# Recognition of an aminomethyltransferase surface by a helical minibinder

The surface of aminomethyltransferase covered by this 75-residue minibinder is built from strands, helices and the loops beside them. It has a largely hydrophobic centre, bordered by acidic side chains, serines and exposed backbone. The binder lays its first helix across the centre, while its second helix meets one edge.

Target sequence: MPILYEGVNAEHEIVRTGVGVFDVSHMGEFLLSGPNALALIQKVTSNDAATLTVGRAQYSCLPNAEGGIVDDLLVYKMKEDEYLLVVNASNIEKDWNWISSHNDLGVVMQNLSDDYSLLAIQGPKAVEAMQSLSSLDLAQIAYYHFEVGDFAGINEVIISATGYTGSGGFEIYCKMPM

Starting binder: LTLADVKRKIVFAIFDLLIKILKLGGDATVEQAEDVLNNYLRQVKRHGLDPNHPGVRARVKLGKDFIAELKRRAQ

A model of the two together, with the target as the first chain:
Amino acid sequence: MPILYEGVNAEHEIVRTGVGVFDVSHMGEFLLSGPNALALIQKVTSNDAATLTVGRAQYSCLPNAEGGIVDDLLVYKMKEDEYLLVVNASNIEKDWNWISSHNDLGVVMQNLSDDYSLLAIQGPKAVEAMQSLSSLDLAQIAYYHFEVGDFAGINEVIISATGYTGSGGFEIYCKMPM
Amino acid sequence: LTLADVKRKIVFAIFDLLIKILKLGGDATVEQAEDVLNNYLRQVKRHGLDPNHPGVRARVKLGKDFIAELKRRAQ
Repeated sequence: MPILYEGVNAEHEIVRTGVGVFDVSHMGEFLLSGPNALALIQKVTSNDAATLTVGRAQYSCLPNAEGGIVDDLLVYKMKEDEYLLVVNASNIEKDWNWISSHNDLGVVMQNLSDDYSLLAIQGPKAVEAMQSLSSLDLAQIAYYHFEVGDFAGINEVIISATGYTGSGGFEIYCKMPM
Repeated sequence: LTLADVKRKIVFAIFDLLIKILKLGGDATVEQAEDVLNNYLRQVKRHGLDPNHPGVRARVKLGKDFIAELKRRAQ
């Protein structure tokens, strides 16, 4: 599922100025690590996460045993055996418990939802507005791809070409430096 | 809005998010708060933001006040 921003105000700002900036820090982020991380993700999600390469993201769902959906989510391949799952804010506890209950594979799971802040910068002028804030070439980040680099003087920022479909832009994941 | 205005909003938003994380965590250190404010001041200067802009001044004050509070707690 594309991350949905609040309301009519978000779309109005993008139309008026060509780019909008939105605080969407209320999402959940789970880090799954280890040699069996892919196997767990394949067990609990509907998309084929084996098609991911490092630096790619995909939309997926958590199906339940009754043919319904527990939630939808984004799956980011961070490293060869490390995945970040981005889930809906209202479902953080539910999704965590669901995935954890299926983890008989020794996957290390970390709930990082309180450690990340998420900023969305969306619209056709997003690259123009953001490029001077990063040493990464933001125009080269393809749809549903991400890079990790500097942004606004903060290191190890995830800069992801996700968000409103068709308007262009990025979602920026920041952690406090340790 | 100009692209310069949007860049300023982004620099503000990053500062505001980092300060929010530090305050909500309840275990922020003086060093962490200083790093956030010092980075903010560098971005203001680097990107030519007006140091007299009310939003710039407000955030400088907020950062300094938060650091002072953390120093008092550490005593």

All structures and binding effects described here are computed predictions, and none has been measured. Each candidate is made from the baseline, the best design up to that point.

## 1. L1M/Q43I

The L1M/Q43I change seems to hurt predicted binding. In the starting binder, Leu1 rests on target Thr17, and Gln43, in the second helix, on target Ala152. The candidate cannot be placed reliably, so its contacts offer no explanation, and the baseline stands.

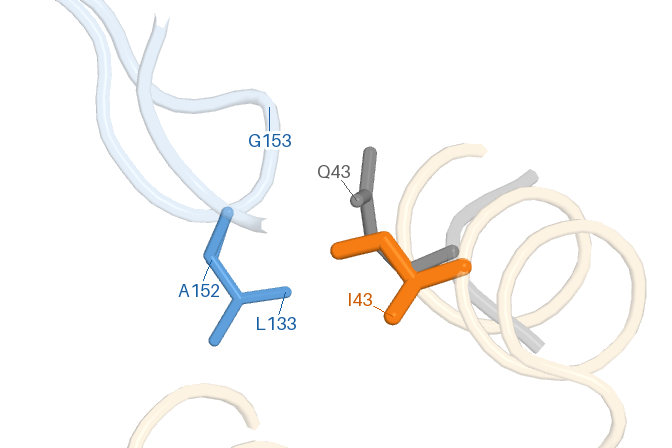
Q43I near target Leu133, Ala152 and Gly153, with the old side chain gray, the new one orange and target residues blue. Here and below, any dashes link polar atoms that lie close in one sampled model; only those that persist from model to model count as bonds in the text.

## 2. L17Q/H47F

For the L17Q/H47F variant, the predicted strength of binding shrinks sharply. Binder Leu17 originally covers target Ser117 and Leu119, while binder His47 meets target Ser132 and Leu133. No dependable complex emerges. A polar amide may suit the leucine contact poorly, but the two mutations cannot be judged separately here.

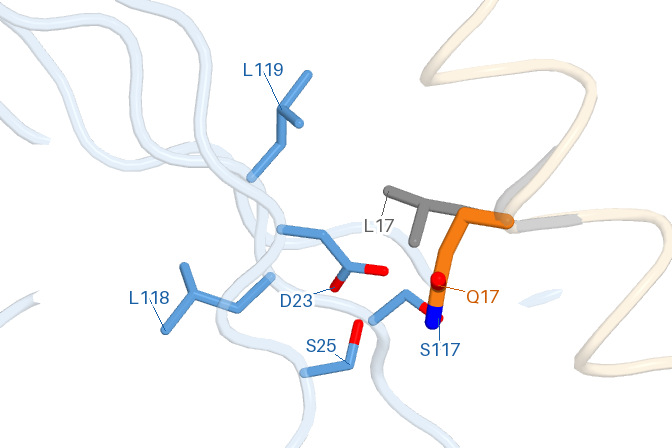
L17Q, overlaid on the baseline pose, near target Asp23, Ser117 and Leu119.

## 3. I10L/A13E

Binding is modelled for I10L/A13E, which weakens it. In the binder's first helix, Leu10 retains target Ile121 and Leu133 but exchanges Ala129 and Phe151 for Val21 and Met130. Binder Glu13 keeps alanine's contact with target Leu119 while bringing a negative charge close to target Asp23. Repulsion, altered packing or both could be responsible.

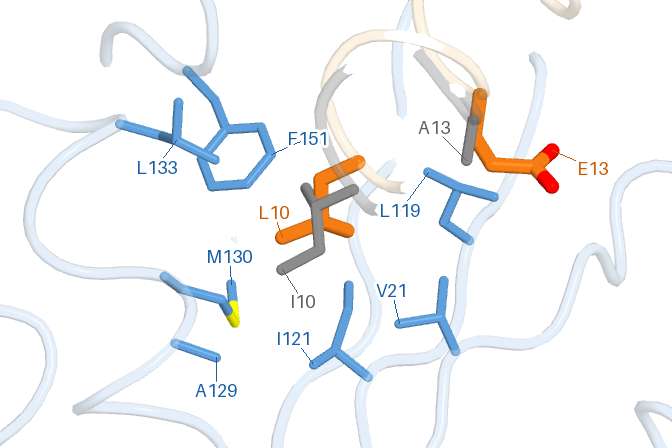
I10L/A13E among target Val21, Leu119, Ile121, Met130, Leu133 and Phe151.

## 4. A13L/Q32L

The A13L/Q32L change is predicted to hurt. Binder Ala13 sits against target Leu119, whereas binder Gln32 only grazes target Met176 and Pro177. Leucine may be too bulky for the alanine's place, although the candidate's position is uncertain and neither mutation is isolated.

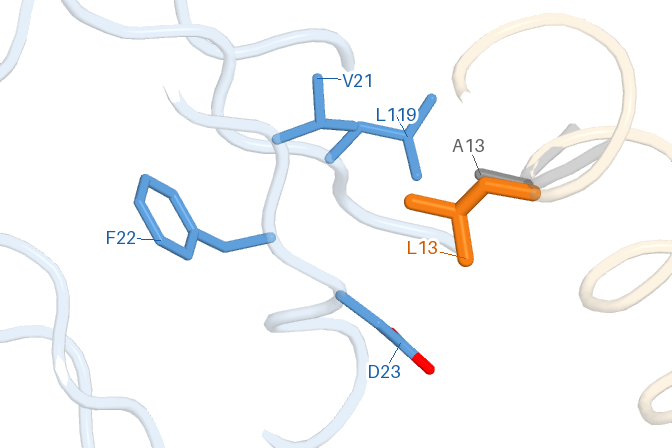
A13L beside target Val21, Phe22, Asp23 and Leu119.

## 5. I21Y/Q43W

For I21Y/Q43W, computed binding strength falls steeply. In the baseline, binder Ile21 touches target Ser117 and Met176, and binder Gln43 touches target Ala152. Two large aromatic rings may be hard to accommodate there, but no trustworthy arrangement is available to confirm this.

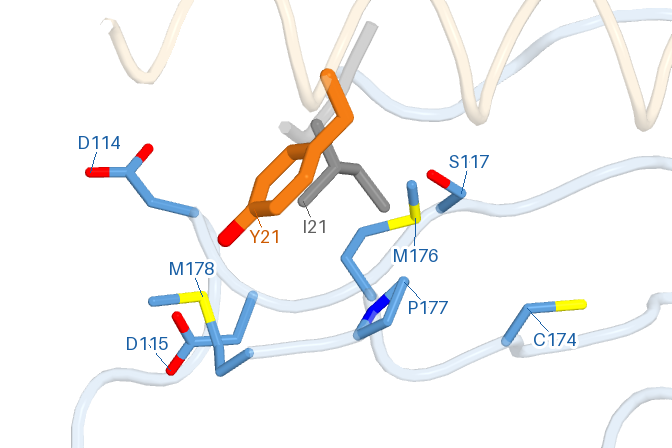
I21Y near target Asp114, Ser117 and Met176.

## 6. L18I/Q43I

Binding is evaluated for L18I/Q43I, which is predicted to damage it badly. Binder Leu18 normally lies against target Ile154 and Met176, and the binder's Gln43, over target Ala152, is again replaced. Isoleucine branches next to the backbone and may fit these helical sites less well, though the new contacts are unresolved.

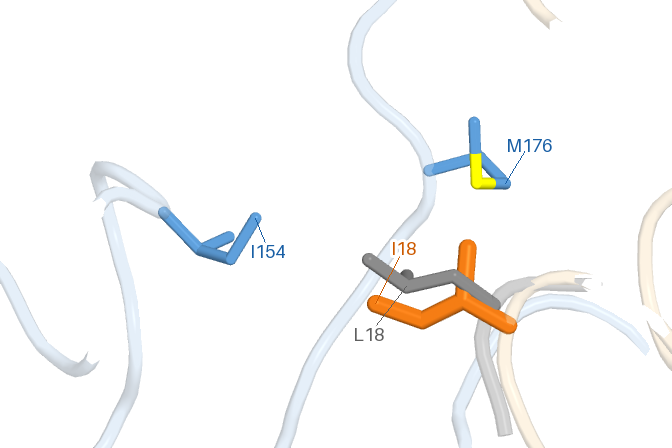
L18I, superimposed on the baseline pose, beside target Ile154 and Met176.

## 7. K9P/N39Q

The K9P/N39Q change seems to hurt modelled binding greatly. Binder Lys9 starts with a salt bridge to target Glu13, and binder Asn39 hydrogen-bonds to the backbone of target Ala152 while touching Gly153. Proline removes the charge and tends to disrupt helices, and the longer glutamine may misplace its amide. With no settled pose, both explanations remain inferences.

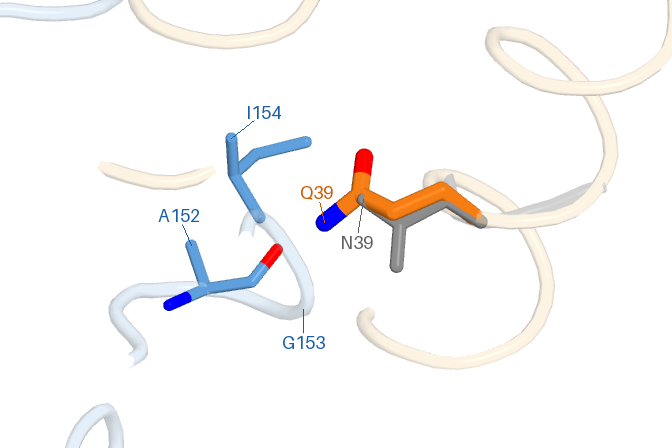
N39Q, laid onto the baseline pose, near target Ala152, Gly153 and Ile154.

## 8. Q32N/Q43S

For the Q32N/Q43S variant, expected affinity drops markedly. Both mutations shorten glutamines in the binder's second helix, one brushing target Met176 and Pro177, the other resting on target Ala152. Lost reach may matter, but these modest contacts do not explain so large a decline, and the candidate finds no clear placement.

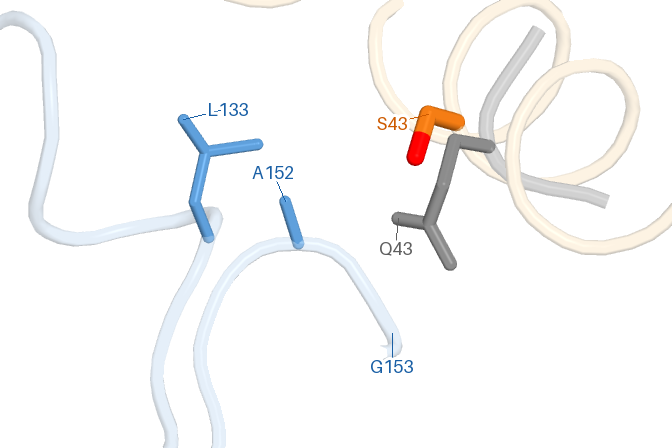
Q43S near target Leu133, Ala152 and Gly153.

## 9. A13V/L18V

Binding is computed for A13V/L18V, which weakens it substantially and leaves the complex poorly defined. Valine adds bulk where binder Ala13 meets target Leu119 and removes reach where binder Leu18 meets target Ile154 and Met176. It also favors helices less than either residue, so the first helix itself may suffer.

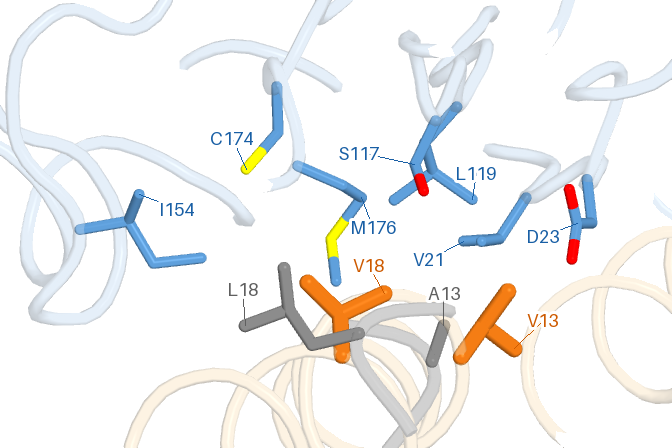
A13V/L18V with target Val21, Leu119, Ile154 and Met176.

## 10. I14W/V36W

The I14W/V36W change is expected to hurt binding. Binder Ile14 nestles among target Leu119, Phe151 and Ala152, and binder Val36 leans on target Met176. Tryptophan is hydrophobic but may exceed the space at either site. Where the rings would lie is uncertain.

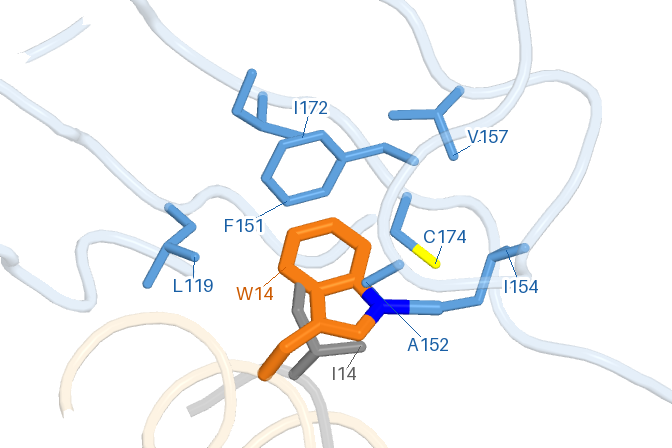
I14W among target Leu119, Phe151, Ala152 and Ile154.

## 11. I10V

For the I10V variant, predicted binding strength shrinks, and the starting design remains the baseline. Binder Ile10 occupies a hydrophobic patch formed by target Ile121, Ala129, Leu133 and Phe151. Removing a single carbon leaves no convincing pose, which suggests that valine fills this patch inadequately.

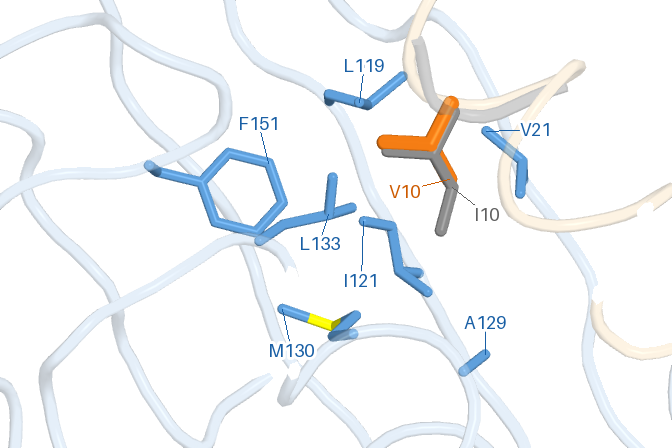
I10V among target Ile121, Ala129, Leu133 and Phe151.

## 12. I21R

Binding is modelled for I21R, which strengthens it greatly. Where binder Ile21 lay against target Ser117 and Met176, Arg21 extends along target Asp114 and hydrogen-bonds to the backbones of target Ser25, Asp114 and Tyr116. Arginine's length and hydrogen-bond donors probably suit the carbonyls at this polar edge. Although binder Val36 loses touch with target Met176, the candidate becomes the baseline.

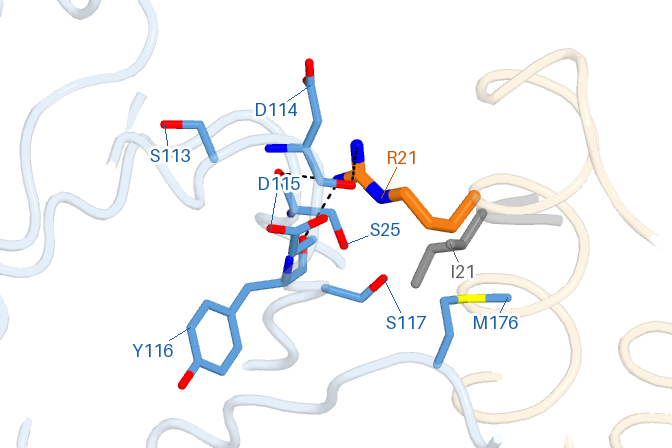
I21R with target Ser25, Asp114, Tyr116, Ser117 and Met176.

## 13. L1Q/K9R

The L1Q/K9R change seems to help predicted binding. Binder Gln1 still rests on target Thr17, and binder Arg9 preserves the salt bridge to target Glu13. Arginine may offer better pairing geometry, but unchanged partners do not explain the gain or show which mutation supplies it. Both join I21R in the baseline.

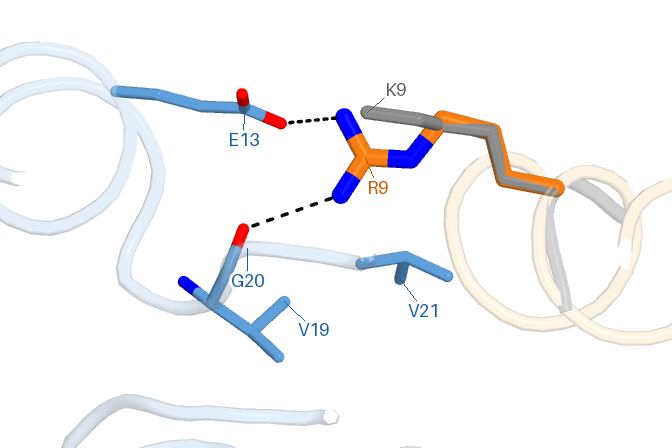
K9R near target Glu13, Val19, Gly20 and Val21.

## 14. V6Y/L18A

For the V6Y/L18A variant, computed binding strength grows, and both mutations are carried forward. Binder Val6 touched target Val19 and Ala129; the tyrosine instead spreads over target Ile14, Gly18 and Val19. Binder Ala18 meets target Met176, where the baseline's leucine met target Ile154. A broader ring, a helix-favoring alanine or both may contribute.

Elsewhere, binder Asn39 gains contact with target Met178. Binder Gln1 and Leu22 part from target Thr17 and Met176 respectively, and binder Arg21 loses a salt bridge that it makes with target Asp114 in the preceding baseline.

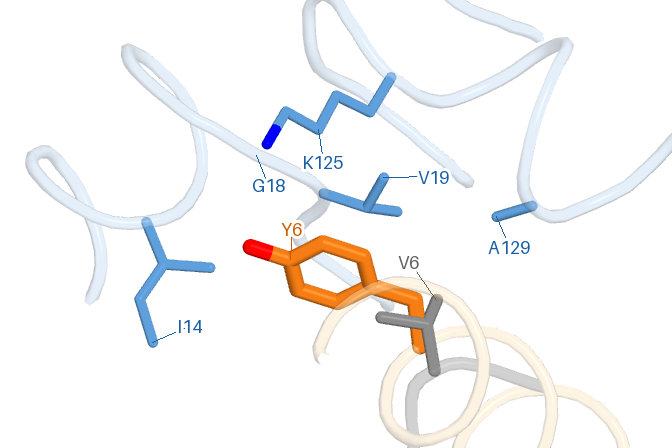
V6Y beside target Ile14, Gly18, Val19 and Ala129.

## 15. H47F

Binding is evaluated for H47F alone, which is predicted to weaken it. Binder Phe47 touches target Ser132 and Leu133 just as histidine does, but binder Lys7 loses its packing against target Leu133. Histidine's smaller, polar ring may better suit this shared edge, and it is retained.

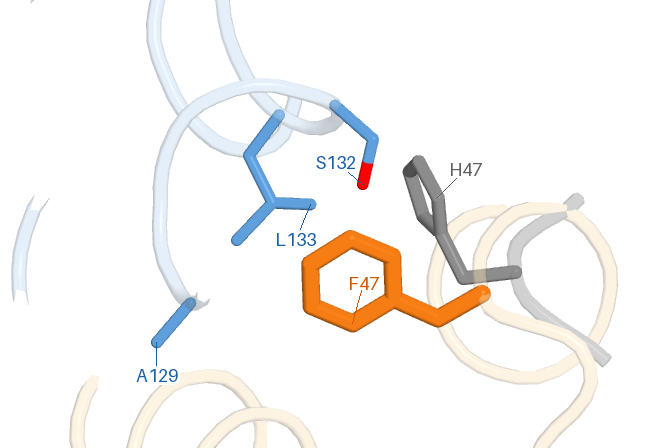
H47F beside target Ala129, Ser132 and Leu133.

## 16. R21L/N39R

The R21L/N39R change seems to hurt modelled binding severely. Binder Leu21 keeps only target Met176, giving up the backbone hydrogen bonds to target Asp114 and Tyr116. Binder Arg39 lies on target Gly153 and Ile154, without asparagine's bond to Ala152 or contact with Met178. Binder Leu17 and Gln32 also separate from target Asp23 and Pro177 respectively. The lost hydrogen bonds are a likely cause, though each mutation's share is unknown. Neither is kept.

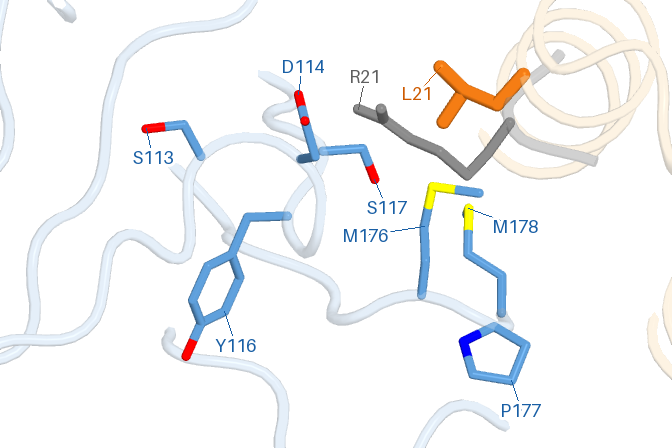
R21L near target Asp114, Tyr116 and Met176.

## 17. I14Q

For the I14Q variant, predicted affinity falls sharply. Binder Ile14 contacts target Leu119, Phe151, Ala152 and Ile154, of which glutamine retains only Ile154. Binder Ala18 and Gln32 also lose target Met176 and Pro177 respectively. This single mutation suggests that a polar amide is a poor match for the hydrophobic centre, and it is discarded.

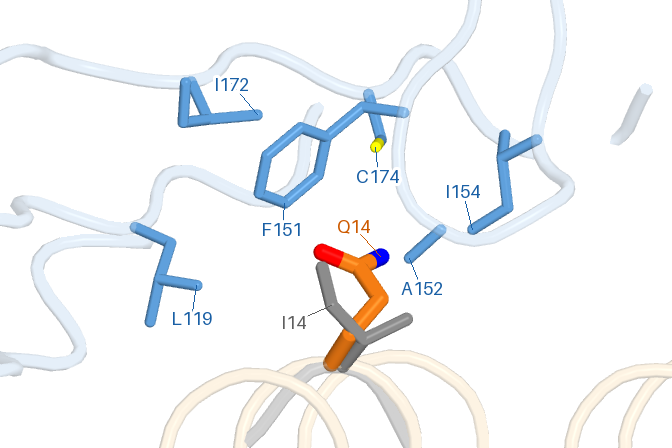
I14Q among target Leu119, Phe151, Ala152 and Ile154.

## What the target wants from a binder

The best design is candidate 14, which carries L1Q/V6Y/K9R/L18A/I21R. It is predicted to bind far better than the starting design, with a confidently modelled interface.

Final binder: QTLADYKRRIVFAIFDLAIKRLKLGGDATVEQAEDVLNNYLRQVKRHGLDPNHPGVRARVKLGKDFIAELKRRAQ

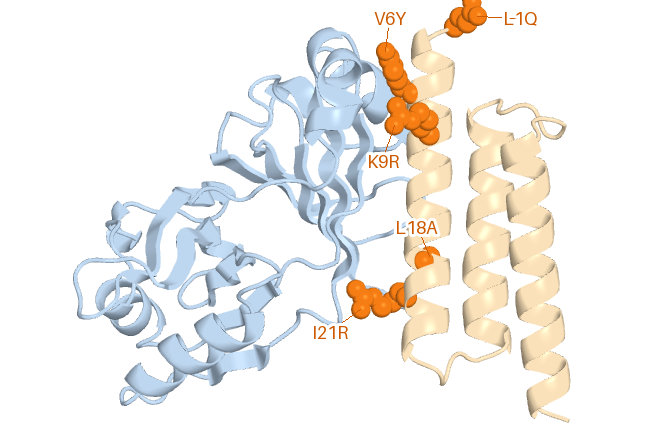
The final complex, with the target pale blue, the binder pale orange and side chains that differ from the start as orange spheres.

At the centre, the predictions favor closely fitted aliphatic side chains on the first helix. Binder Ile10 and Ile14 cover the patch around target Leu119, Ile121, Leu133 and Phe151, and single mutations argue against shortening the former or making the latter polar. A small Ala13 and a hydrophobic Leu17 complete this face of the binder, although their support comes only from paired mutations.

At the border, the predictions favor polar groups that reach the target's backbone and acidic side chains. The clearest case is binder Arg21, bonded to the backbone of target Asp114 and Tyr116. In the final complex, binder Arg9 pairs with target Glu11, in place of Glu13, and bonds to the backbone of target Val19. Binder Lys20 pairs with target Asp23, while binder Lys7 and Asn39 bond to target Ser132 and the Ala152 backbone respectively. Histidine is preferred to phenylalanine at binder position 47, and the binder's aromatic Tyr6 and small Ala18 are favored as a pair.

The predictions also discourage, less certainly because the mutations come in pairs, an acidic group near target Asp23, extra bulk at binder positions 13 and 14, proline within the first helix, and replacement of binder Asn39 or Gln43.